Designing a minibinder against Nup50

How does a small protein cover a greasy patch whose rim is crowded with charge? That is the problem posed by this site on the nuclear pore complex protein Nup50. Its strands expose phenylalanine, leucine, valine and methionine, with lysines, arginines and glutamates close by. A partner has to bury the first group without stripping the second of water or hydrogen bonds.

Here is the target: MEREETDEPPKVDVKEVKEDDAFYSKKCKLFYKKDSEFKEKGVGTLHLKKSNDDKVQLLIRADTNLGHILLNILLQASLHVSRLGKNNVMVVCVPNPPVDEKNPSSPVPLLIRVKTSEDADQLHQLLEEKKA

And here is our starting minibinder, 63 residues long: SESAAFAFTEEDRQSMIRTYRRQAAQGKSILSEEEFRRMLREVMAAMRAAARRGRAWDDWDDQ

None of these binders has been made or assayed, so every structure and outcome is a prediction. Each candidate carries edits to the best binder so far, which we call the incumbent.

1. Ala46Arg is a large predicted loss for binding. In the incumbent, this alanine on the second helix nestles against the target's Glu37 and Phe38. With arginine, the complex cannot be modelled reliably. The nearby glutamate might seem to invite a positive charge, but there is probably too little room for so long a side chain.

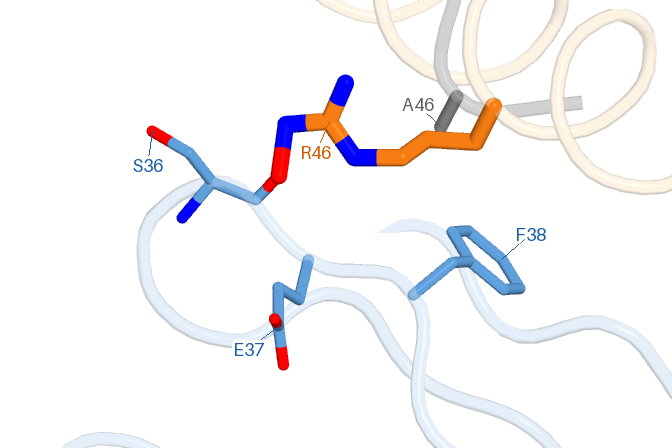
Ala46Arg beside the target's Ser36, Glu37 and Phe38, with the old side chain in gray, the new one in orange and target residues in blue. These views use one predicted model apiece and draw its polar contacts as dashes; the text follows the consensus of the predictions, so the two can differ.

2. Once Tyr20Phe is in the sequence, affinity is expected to be about unchanged. Either ring, on the first helix, only grazes the target's His80, so the hydroxyl seems to matter little. The incumbent stays.

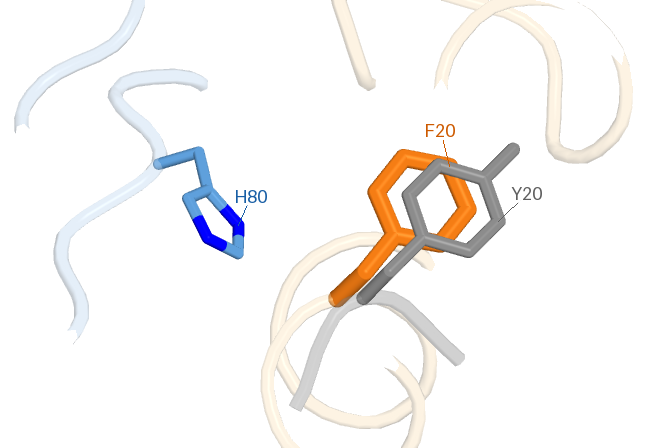
Tyr20Phe and the target's His80.

3. Versus the incumbent, Thr19Asn + Ala45Thr + Trp57Tyr is predicted to bind about equally well. Asn19 keeps threonine's contact with the target's His80 and adds a hydrogen bond to the backbone of target Val81, while position 45 still just brushes target Ser36. Tyr57 rests on target Arg113 but gives up tryptophan's backbone hydrogen bonds and its packing against target Phe31, Phe38 and Leu111. Gains and losses may cancel, and we keep none of these edits.

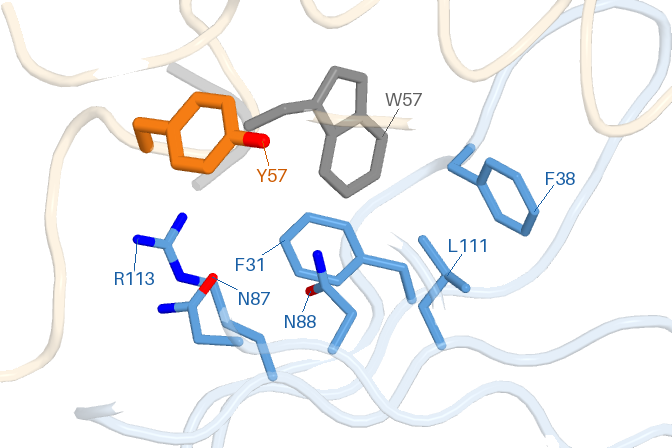
Trp57Tyr among the target's Phe31, Phe38, Leu111 and Arg113.

4. Lys28Leu against the incumbent: stronger, by prediction. This loop position already touches the target's Ala77, and leucine reaches its Ser78 too. Elsewhere, binder Gln23 gains a hydrogen bond to target Lys131, while binder Arg53 loses its salt bridge to target Glu37. An uncharged side chain may settle more easily here. We carry Leu28 forward.

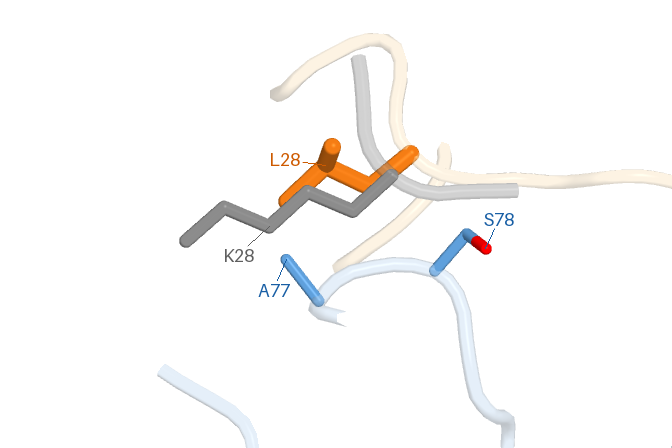
Lys28Leu beside the target's Ala77 and Ser78.

5. Gln23Trp is a large loss for computed binding. From the first helix, glutamine hydrogen-bonds to the target's Lys131 and to the backbone of its Ser78. Tryptophan merely leans on that serine, apparently a bulky substitute in a polar corner.

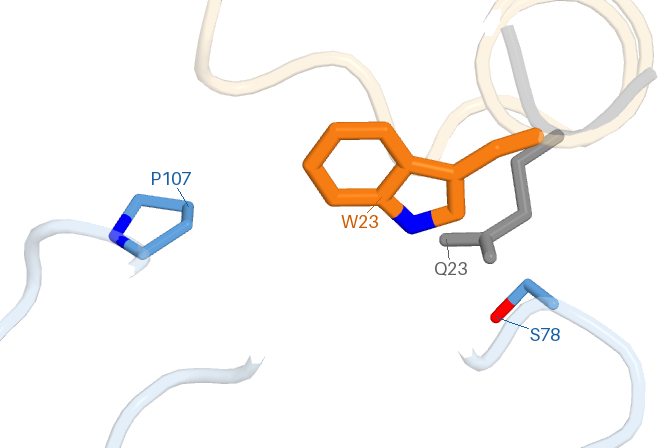
Gln23Trp with the target's Ser78 and Pro107, the old binder overlaid on the new pose.

6. With Gln23Phe in the sequence, predicted affinity is much lower. The ring finds the target's His80, and the binder's Arg53 recovers its salt bridge, but both glutamine hydrogen bonds again disappear. Aromatic packing seems a poor trade here.

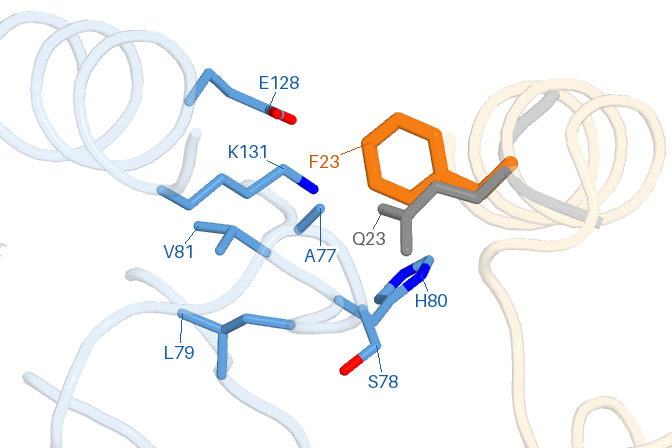
Gln23Phe near the target's Ser78, His80 and Lys131.

7. Next to the incumbent, Gln23Thr is modelled as a roughly equal binder. Threonine sits against target Ser78 and also lacks those hydrogen bonds, which suggests that bulk is much of the aromatics' problem. Other contacts rearrange and may compensate: binder Asp12 engages target Leu84 and Gly85 as binder Phe8 leaves that leucine. We keep glutamine.

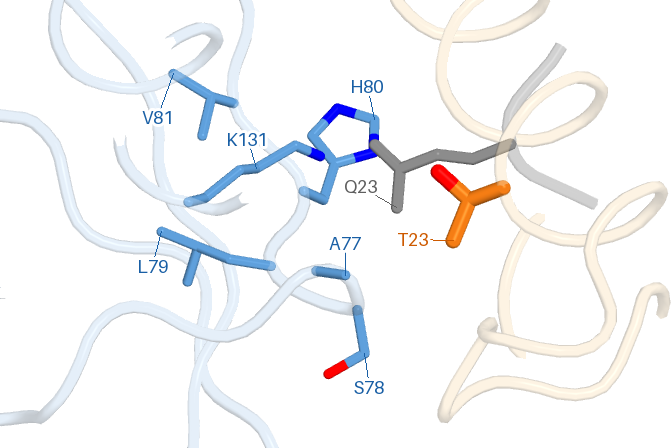
Gln23Thr near the target's Ser78, His80 and Lys131.

8. Asp12Gly versus the incumbent: about equivalent in predicted affinity. Neither residue holds a lasting contact with the target from this spot early in the first helix. Binder Ala7 takes over from Phe8 against target Leu84, and the incumbent stands.

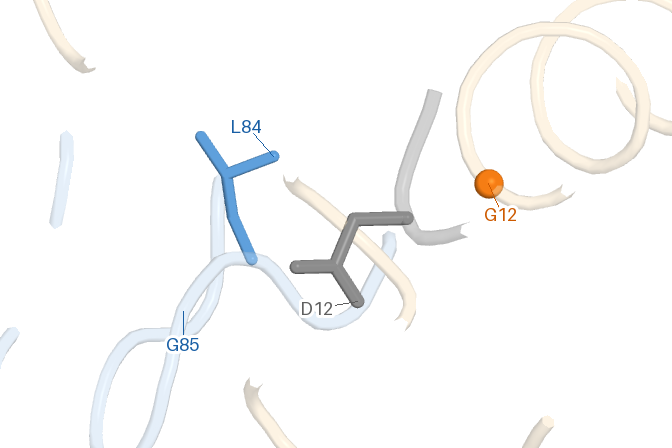
Asp12Gly with the target's Leu84 and Gly85.

9. Leu31Phe + Val43Asp + Gln63Trp is a heavy predicted loss, leaving no trustworthy model of the complex. In the incumbent, Leu31 lies on target Pro107, Gln63 is scarcely involved, and Val43 fits against target Phe38, Met90 and Pro109. Burying a carboxylate among those nonpolar groups is the likeliest cause, although we cannot separate the three edits.

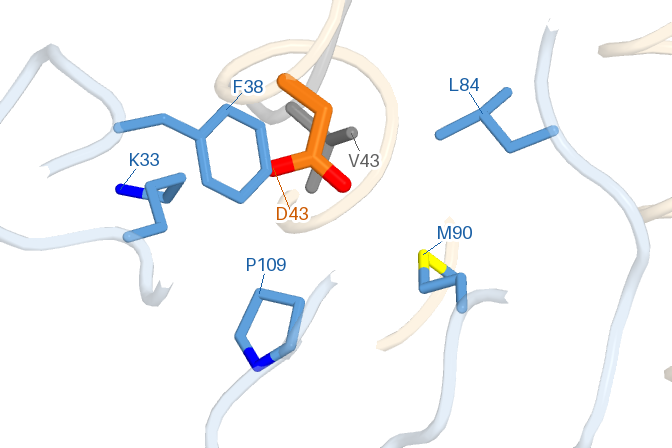
Val43Asp overlaid on the earlier pose, with the target's Phe38, Met90 and Pro109.

10. Once Met16His + Leu31Ala + Trp60Glu is in place, expected affinity is lower. Position 16 trades packing on the target's Ser82, Leu84 and Met90 for a hydrogen bond to its Arg83 backbone. Ala31 falls short of target Pro107, and Glu60 abandons tryptophan's broad footprint around target Lys27 and Lys115. The combined loss of buried surface plausibly explains the result.

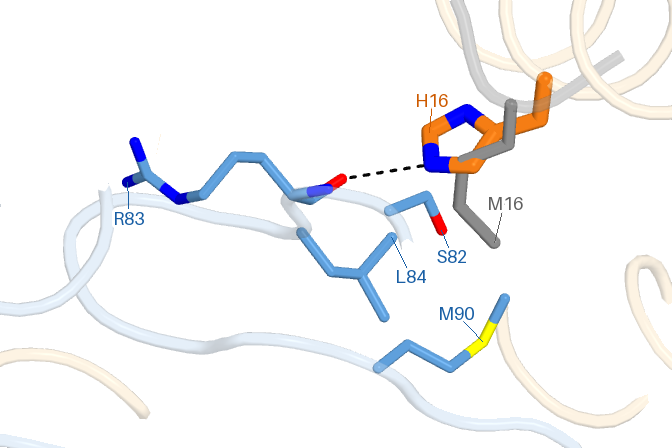
Met16His with the target's Ser82, Arg83, Leu84 and Met90.

11. Compared with the incumbent, Phe8Val is predicted to be the stronger binder. Both side chains touch the target's Leu84, so look further along the binder's N-terminal loop. Ala5 now meets target Arg113 and hydrogen-bonds through its backbone to target Asn88, and Phe6 reaches target Phe31, although binder Trp57 leaves target Leu111. The smaller valine may let the loop lie closer. This is our new incumbent.

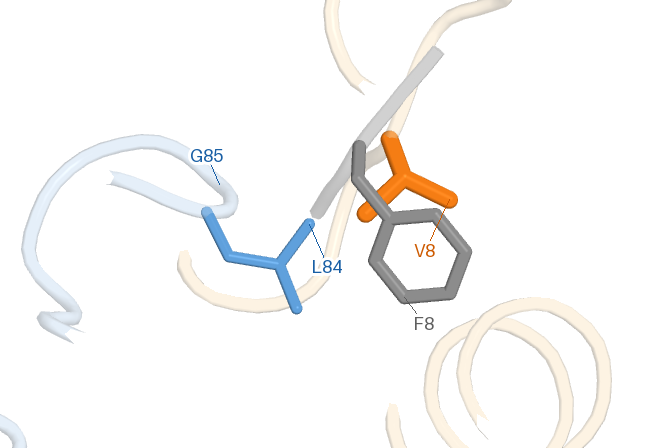
Phe8Val beside the target's Leu84 and Gly85.

12. Phe6Trp + Met39Phe + Gln63Glu against the incumbent: stronger, as computed. Trp6 keeps the target's Phe31 and Leu111 and extends to its Phe38 and Arg113. An indole suits such a surface, since it can lie against both rings and guanidinium groups. Phe39 covers target Val92 and Pro109 as methionine does, and position 63 stays free. Tryptophan is the tempting explanation, but no candidate isolates it, and all three edits go forward.

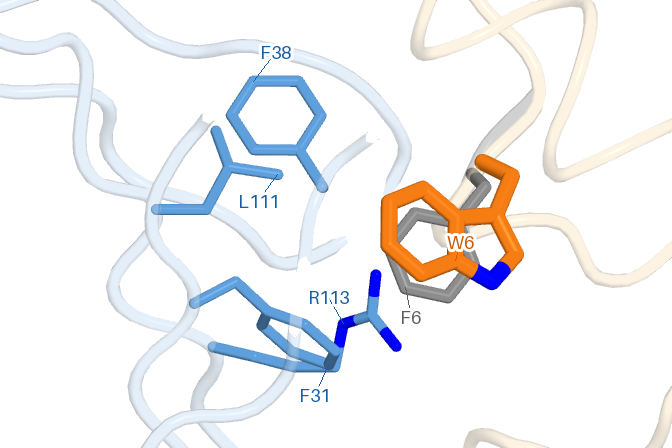
Phe6Trp among the target's Phe31, Phe38, Leu111 and Arg113.

13. Arg22Lys + Ile30Glu + Glu42Leu is a large loss for modelled binding. Lys22 retains the charge but not arginine's salt bridge to target Glu128. Glu30 gives up target Pro107 and only skims its Ser78, while Leu42 swaps a salt bridge to target Lys33 for contact with target Pro109. With binder Arg53 also unpaired, much of the polar rim comes undone, which probably contributes.

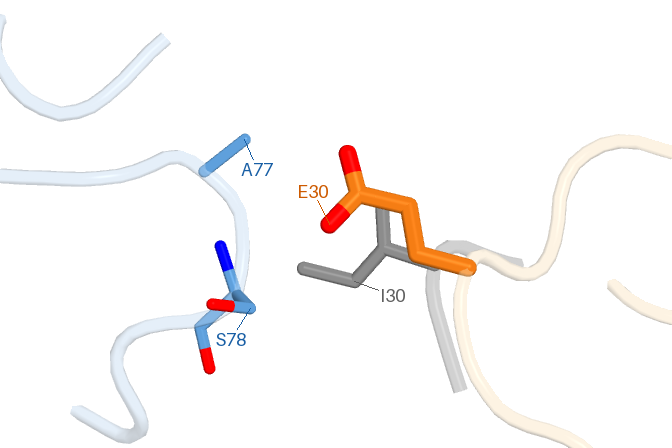
Ile30Glu with the target's Ala77 and Ser78, the old binder overlaid on the new pose.

14. With Ala5Asp + Leu28Tyr + Glu63Asp installed, affinity is predicted to be far lower. Asp5 forms a salt bridge with target Arg113, and its backbone bond moves from target Asn88 to Lys86. Binder Ala4 loses its own bond to that lysine, and binder Trp6 slips off target Phe38. Tyr28 touches target Ser78 as well as Ala77, and Asp63 remains unengaged. A displaced N-terminal loop may be responsible, but the contacts do not fully explain so steep a fall.

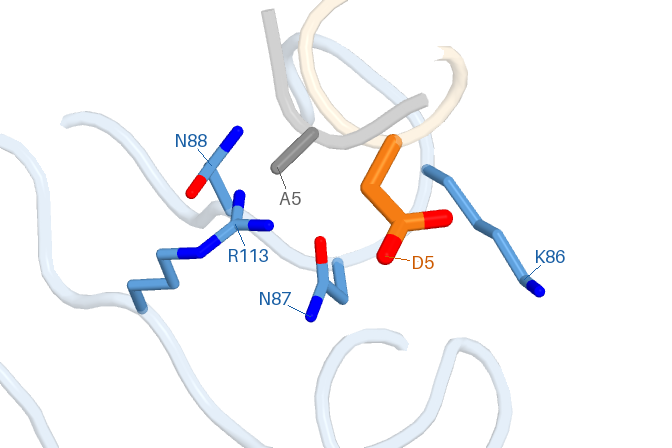
Ala5Asp with the target's Lys86, Asn87, Asn88 and Arg113.

15. Versus the incumbent, Ala5Gly + Met16Arg + Asp58Asn is expected to be much the weaker binder. Gly5 lets go of the target, and Arg16 leaves target Leu84 and Met90 for the neighbouring Ser82 and Arg83 backbone. Asn58 exchanges a salt bridge to target Arg113 for hydrogen bonds along target Lys86 to Asn88. The whole binder shifts, and its Trp6 loses target Phe31, so the new polar contacts apparently cannot repay what is lost.

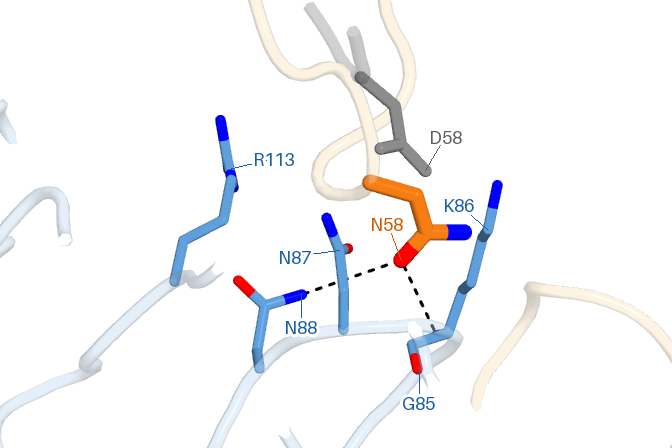
Asp58Asn with the target's Lys86, Asn87, Asn88 and Arg113, the old binder overlaid on the new pose.

16. Trp60Asp versus the incumbent: roughly equivalent, by prediction. Tryptophan lies against the target's Lys27, Cys28 and Lys115, whereas aspartate holds nothing, and binder Asp58 loses its salt bridge as well. The contacts do not explain this tolerance, though perhaps the C-terminal tail is only loosely held. Trp60 stays.

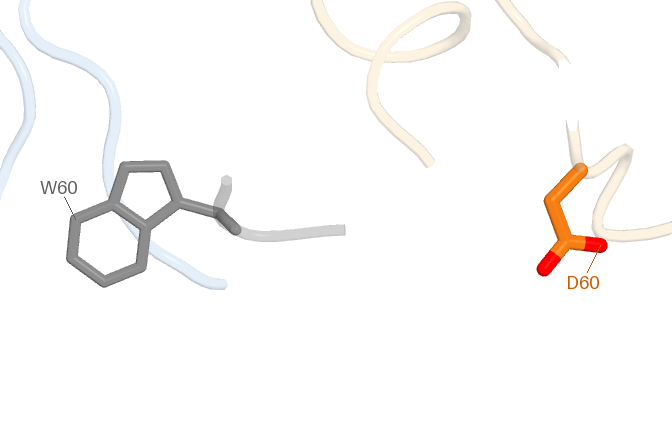
Trp60Asp, the old binder overlaid on the new pose, with no target residue near enough to draw.

Our best design is therefore candidate 12, which carries Phe6Trp + Phe8Val + Lys28Leu + Met39Phe + Gln63Glu. Its interface is modelled with confidence, and it is predicted to bind far better than the start.

Here is its sequence: SESAAWAVTEEDRQSMIRTYRRQAAQGLSILSEEEFRRFLREVMAAMRAAARRGRAWDDWDDE

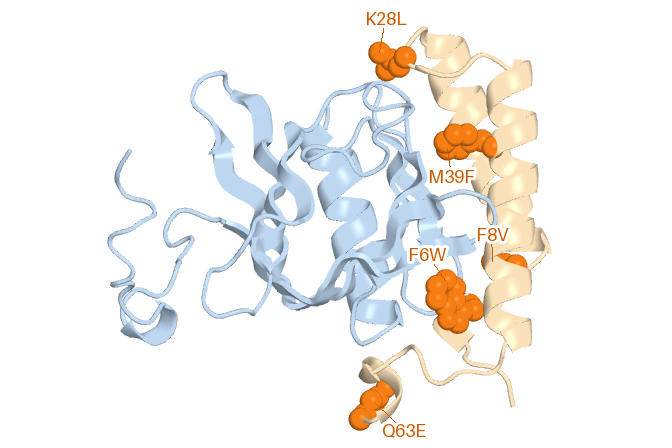
The final complex, with the target in pale blue, the binder in pale orange and side chains that differ from the start as orange spheres.

So what does Nup50 want? The predictions favor a nonpolar centre, with the binder's Met16, Phe39, Val43 and Met47 covering the target's Phe38, Leu84, Met90, Val92 and Pro109, and a small residue at binder position 46. They favor aliphatic side chains at binder positions 28, 30 and 31, and an N-terminal loop anchored through its backbone, with compact Val8 and aromatic Trp6. Around the rim, the best model pairs binder Arg22, Glu42 and Arg53 with target Glu128, Lys33 and Glu37, and position 23 accepts a modest polar residue, glutamine or threonine. The tryptophans in the binder's tail appear replaceable.

The predictions argue most directly against arginine at binder position 46 and large aromatics at 23. Less certainly, because those edits come in groups, they discourage charge at 5, 16, 30 and 43, and giving up the salt bridges at 22 and 42.